The binder covered a mostly helical surface of an RNA polymerase sigma-70 region 4 domain-containing protein from Eubacteriales, where hydrophobic side chains lay beside polar and charged ones.

Target sequence: MSKSEFETVLSGLECVKRPVEDAVLRNLRLENLRGAITELDVQGQNLLSLRYSGELTMEEIGQIYGISRMAVSKRLKKLHEKLGSSVS

Starting minibinder, 78 residues: PPISEEDIEEAVRELFREIVEAIRRFIEEGDLKGLLEVVERNREFIRSNILGFFAYIEKFRGSPRYEKLLEIFREVAA

The predicted pose of the binder on its target:
Amino acid sequence: MSKSEFETVLSGLECVKRPVEDAVLRNLRLENLRGAITELDVQGQNLLSLRYSGELTMEEIGQIYGISRMAVSKRLKKLHEKLGSSVS
Amino acid sequence: PPISEEDIEEAVRELFREIVEAIRRFIEEGDLKGLLEVVERNREFIRSNILGFFAYIEKFRGSPRYEKLLEIFREVAA
């Protein structure tokens, strides 16, 4: 049995034992977060989507908005804090 | 204990991952059916976040599947 085949078998066994309960809890948390994101104002939604779906760096986002990389970082931190409060 | 900024960032990233991976599978493997299923499940979320998804799609401008991908997301945005 190759190392790759062995790792595939182990992954399958671990997949059966724990992930069903974890997947249900994760899906519930993600649905709450999805709701919180869609309730953000347009500026907040645009920033998150550029960062996480567009995979743009903070510097690239700053160039789009005409602000510094540091200003983008501060805005993202505030959004994360707001989202953390919403899903707690 | 409070949820850390890193935990929230990872959860946000996980939320976008389903759609980003469906786009990549379509571009790389031609899985149109899989893409359409993910898009249909997530229409409202995609519309709310459309700017970033268009930015991601532009990375694949050289792909023969780019025009179809663009068509799908333009329809969601309409």

At the start, binder helix 1 lay against target L30, L33, Y52, H80 and L83, while helix 2 reached from target R34 and I37 to the stretch between N46 and E55. Every structure below, and every gain, loss or lack of change, was a computational estimate rather than a measurement. Each set of edits was applied to the working design, the best binder up to that point.

## Design 1: I19P

Binder I19, in helix 1, had no stable contact with the target. Replacing it with proline gave a large predicted gain, and this became the working design. P19 made no stable contact either, but the binder shifted: its I3 reached target G84, and its E5 took over from E9 in hydrogen bonding to target Y52. Proline tends to bend or interrupt helices, so it may have acted indirectly by reshaping helix 1.

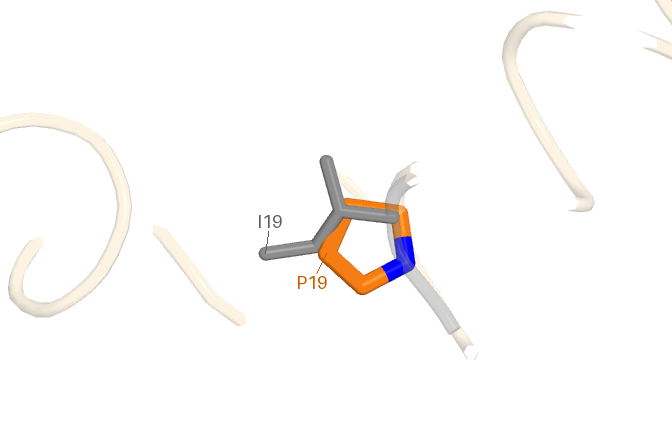
I19P, with the old binder laid onto the new pose, the old side chain gray and the new one orange; target residues, blue in close-ups, are too distant to appear here. In every panel, a dashed line is a polar contact in that particular model; the text counts only contacts that most of the models share.

## Design 2: E9N+G52I

Binder E9 rested against target Y52, while G52 in helix 2 grazed target N46, S49, L50 and G54. The pair caused a large predicted loss and was dropped. No reliable pose emerged, so new contacts could not be assigned. A branched isoleucine may not fit where glycine let the backbone approach the target, although neither edit was tested alone.

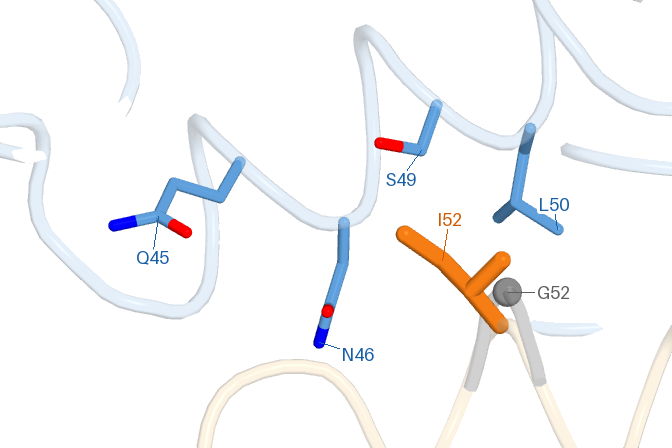
G52I with target Q45, N46, S49 and L50.

## Design 3: E10Q+S48L

Both binder residues made only light contact, E10 with target L30 and S48 with target V42, Q45 and N46. A large predicted loss followed, and the working design stood. Q10 hydrogen bonded to target R26 and leaned on L30, while binder L48 met target V42. These apparently useful contacts did not explain the loss.

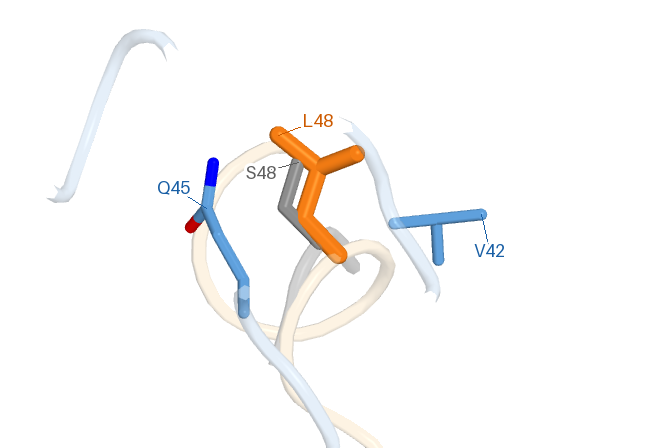
S48L with target V42 and Q45.

## Design 4: S48W+L51Y

In helix 2, S48 brushed target V42, Q45 and N46, and L51 nestled against target N46, L50 and Y65. The two aromatic replacements were rejected after a large predicted loss. W48 covered target D41, V42 and Q45, and Y51 kept the leucine's partners, but binder N49 lost its packing against target Q45 and S49. The added bulk may have disturbed the seating of helix 2.

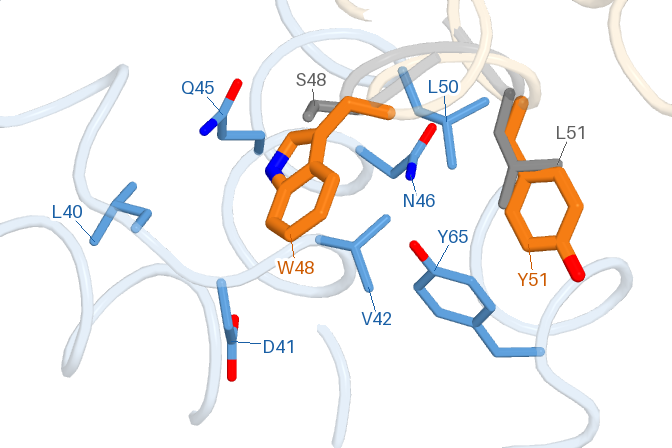
S48W+L51Y with target D41, V42, Q45, N46, L50 and Y65.

## Design 5: R74K

Binder R74, in helix 3, had no lasting target contact. Lysine left the prediction essentially unchanged and was not adopted. K74 also stayed off the interface, and such a conservative exchange probably mattered little there.

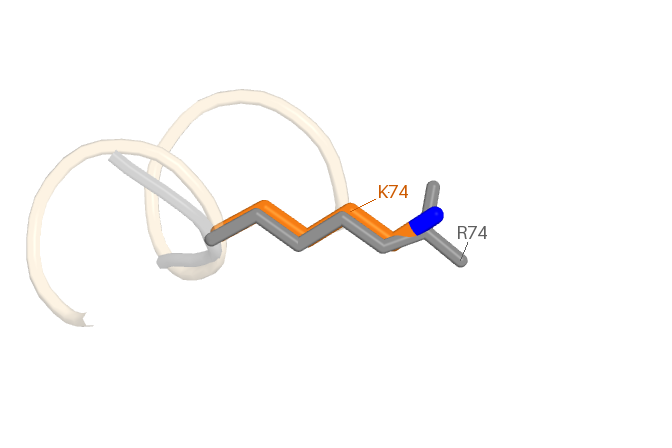
R74K, with no target residue near enough to draw.

## Design 6: E5K+E10D

Binder E5 lay against target Y52 and hydrogen bonded to it, while E10 skimmed target L30. The result was a large predicted loss, and neither edit was kept. In a shifted pose, K5 only grazed target K77, and D10 had no stable partner. Lysine cannot accept a hydrogen bond from tyrosine as glutamate can, which plausibly contributed, but shortening residue 10 may also have mattered.

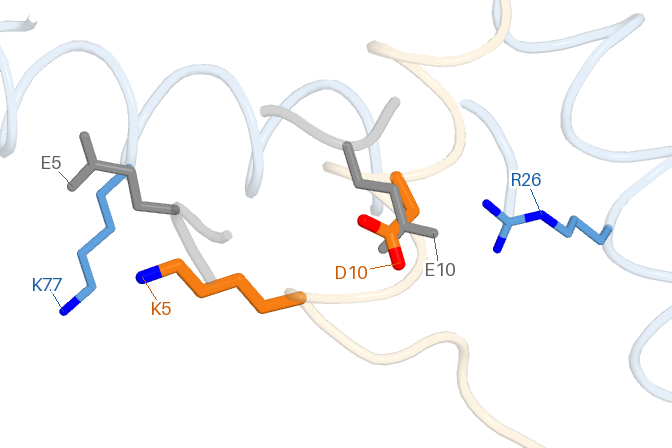
E5K+E10D with target R26 and K77, the old binder laid onto the new pose.

## Design 7: E9A

Binder E9 leaned on target Y52. Trimming it to alanine produced no appreciable predicted change, so the working design retained glutamate. A9 still touched the tyrosine, suggesting that this contact needed neither a long side chain nor a charge.

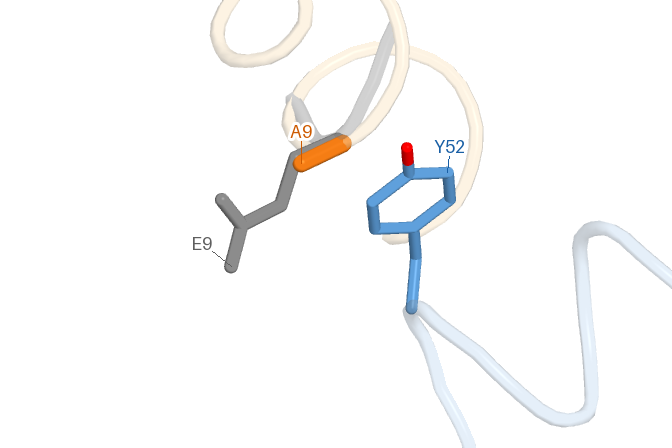
E9A with target Y52.

## Design 8: E5Y+N49Y

Binder E5 hydrogen bonded to target Y52, and binder N49 bonded to target Q45 while touching S49. With tyrosine at both positions, the design suffered a large predicted loss and was discarded. The pose moved, placing Y5 against target K77 and H80. Y49 still touched target Q45 and S49 but hydrogen bonded to the backbone of I37. The rings may have been too large to preserve the earlier polar pairings; their separate effects were unresolved.

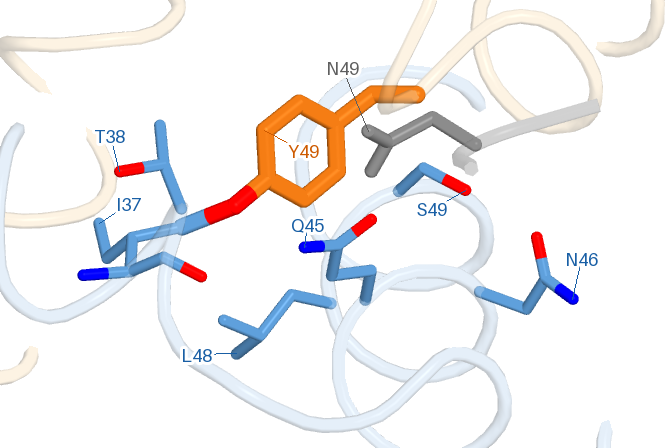
N49Y with target I37, T38, Q45, N46, L48 and S49.

## Design 9: F45Y+S48M

Binder F45 lightly touched target Q45, as did S48, which also brushed target V42 and N46. These edits were about neutral in the prediction and were not carried forward. Y45 remained marginal, whereas M48 lay across target D41, V42 and Q45 and made a backbone hydrogen bond to N46. Position 48 could evidently hold a longer, flexible side chain, but the extra contact brought no clear benefit.

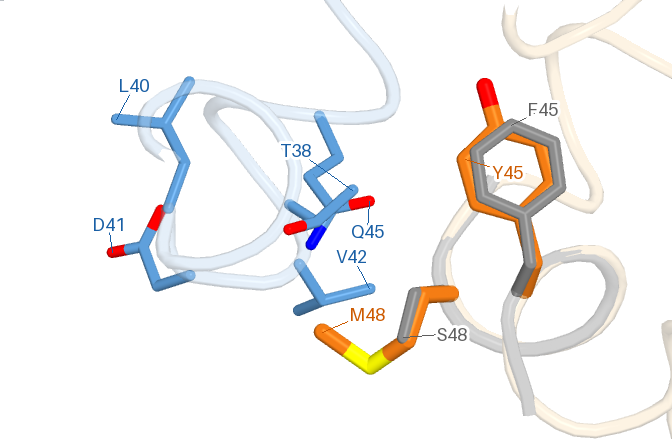
F45Y+S48M with target T38, L40, D41, V42 and Q45.

## Design 10: E9M

Methionine replaced binder E9 beside target Y52. Neither a clear gain nor a clear loss was predicted, and the working design stayed as it was. M9 maintained the tyrosine contact, again suggesting that the negative charge was dispensable.

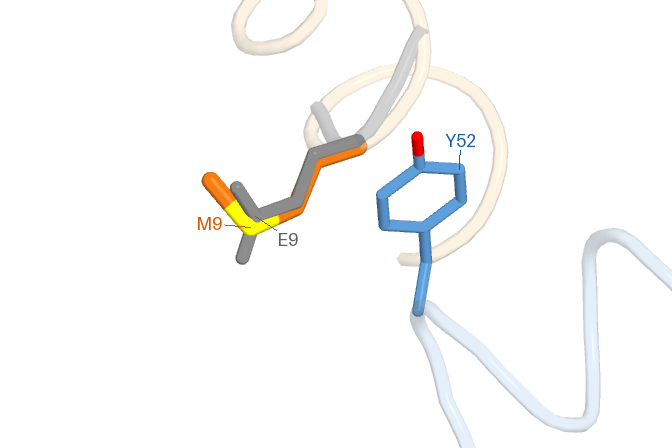
E9M with target Y52.

## Design 11: I8F

Binder I8, in helix 1, sat among target L33, Y52, H80 and L83. This single edit brought a large predicted loss, and isoleucine was retained. F8 kept the other partners but lost target Y52, the pose shifted, and binder E5 lost its hydrogen bond to that tyrosine. The rigid ring probably fitted this largely hydrophobic site less well than the smaller isoleucine.

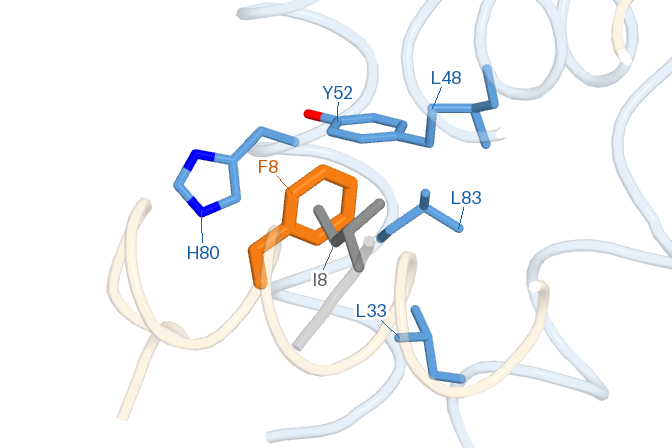
I8F with target L33, L48, Y52, H80 and L83.

## Design 12: E9A+F16A

In helix 1, E9 contacted target Y52, and F16 pressed against target S49 and S53. The double alanine edit yielded a predicted gain and became the working design, with P19 retained. A9 kept the tyrosine contact, while A16 only grazed target S53. Binder V12 now reached target L48, and binder R13 hydrogen bonded to the backbone of target Y52. Because E9A alone had been neutral, the gain pointed to F16A, at least alongside A9. Removing a bulky ring from two small polar serines may have let the helix settle more comfortably.

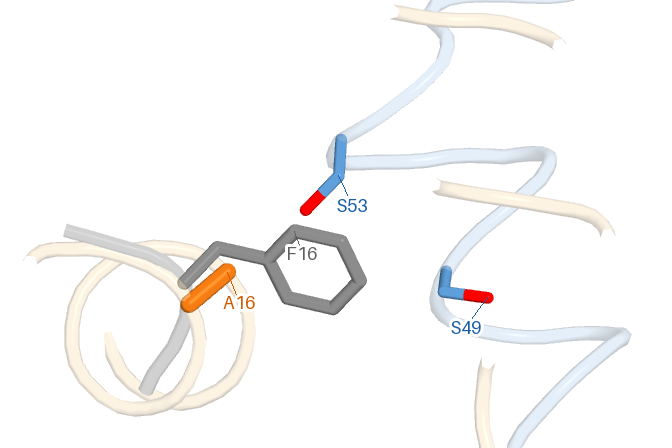
F16A with target S49 and S53.

## Design 13: A55G

Binder A55, in helix 2, rested on L56 in a target loop. Removing its methyl group led to a large predicted loss, so alanine stayed. G55 made only faint contact with target L50, G54 and L56, and binder G52 lost its backbone hydrogen bond to target S49. Glycine likely cost both a small hydrophobic contact and some helix stability.

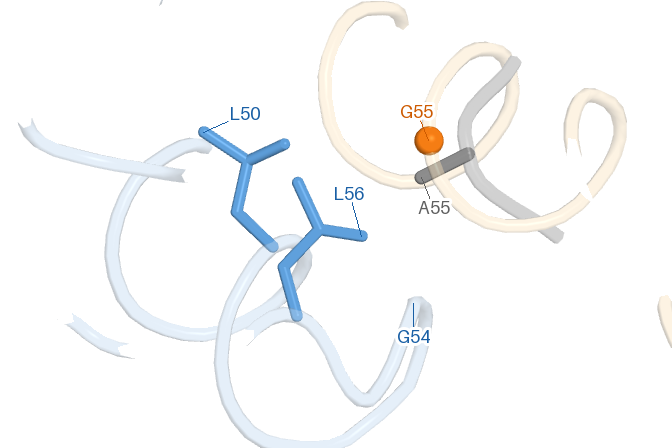
A55G with target L50, G54 and L56.

## Design 14: A9Y+L51T

Binder A9 touched target Y52, and L51 lay against target N46, L50 and Y65. The combination was set aside with a large predicted loss. Y9 still met target Y52, and T51 kept the backbone hydrogen bond to target N46 but no longer reached Y65. Threonine may have been too short and polar for that patch, though the ring at position 9 could have shared responsibility.

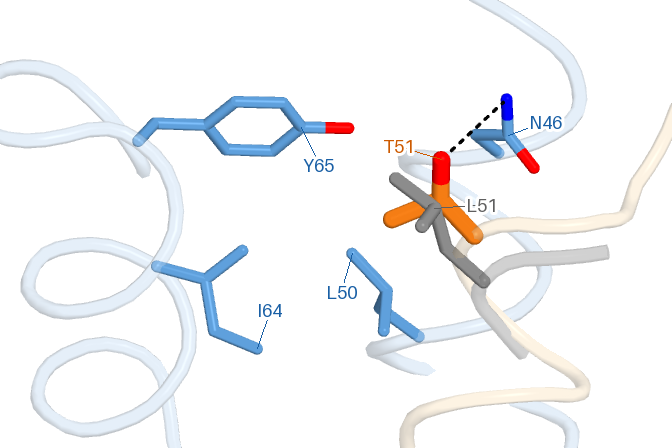
L51T with target N46, L50, I64 and Y65.

## Design 15: A11L+L51P

Binder A11 contacted target L33, while L51 touched target N46, L50 and Y65 and bonded to N46 through its backbone. The predicted loss was large, and both edits were dropped. The binder shifted, with L11 spanning target L30 and L33. P51 touched only target N46, without the hydrogen bond, consistent with proline's lack of a backbone NH. Either that loss or crowding at position 11 could have displaced the binder.

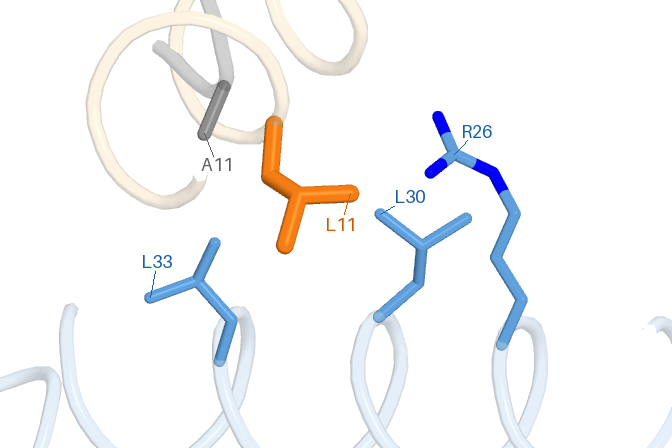
A11L with target R26, L30 and L33, the old binder laid onto the new pose.

## Design 16: A9G+A16L

Binder A9 sat against target Y52, and A16 lightly touched target S53. Editing both gave a predicted loss, leaving the working design in place. G9 scarcely reached the tyrosine, L16 only brushed target S49 and S53, and binder G52 lost its backbone bond to target S49. Glycine may have loosened helix 1, or leucine may have restored unhelpful bulk; the two could not be separated.

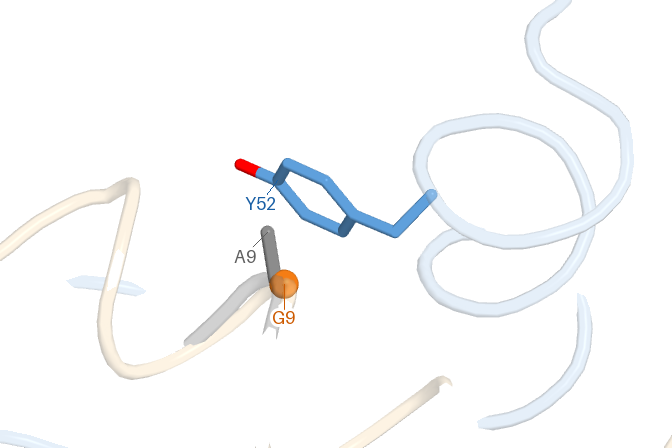
A9G with target Y52.

## The resulting binder

The overall best was design 12, which carried E9A+F16A+I19P. It showed a large predicted gain over the start and had a confidently modelled interface.

Final sequence: PPISEEDIAEAVRELAREPVEAIRRFIEEGDLKGLLEVVERNREFIRSNILGFFAYIEKFRGSPRYEKLLEIFREVAA

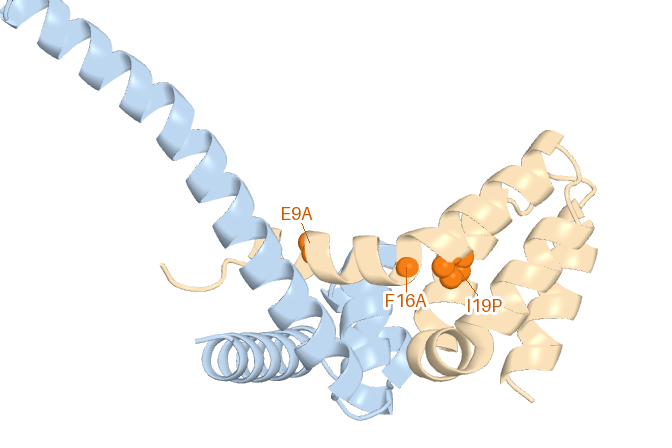
The whole final complex, with the target pale blue, the binder pale orange and side chains that differ from the start as orange spheres.

On helix 1, the predictions favored an aliphatic I8 among target L33, Y52, H80 and L83, with E5 as a hydrogen bond acceptor for target Y52. Binder A11, V12 and L15 extended the hydrophobic face, and the acidic D7 and E10 paired with target R26. Binder position 9 accepted glutamate, alanine or methionine, while position 16, facing the target's serines, did best with alanine. Proline was favored at binder position 19 despite making no stable contact.

On helix 2, the predictions favored a compact polar N49 at target Q45, a hydrophobic L51 reaching target L50 and Y65, and the methyl group of A55 on target L56. The backbone of binder residues 50 to 52 hydrogen bonded to target N46 and S49, and binder K59 paired with target E55.

The clearest binder edits to avoid were I8F and A55G. Replacing E5, E10, N49, L51 or G52, or enlarging A11, was also disfavored, though only in paired edits. Overall, the predictions favored compact side chains and preserved hydrogen bonds over added bulk at the interface.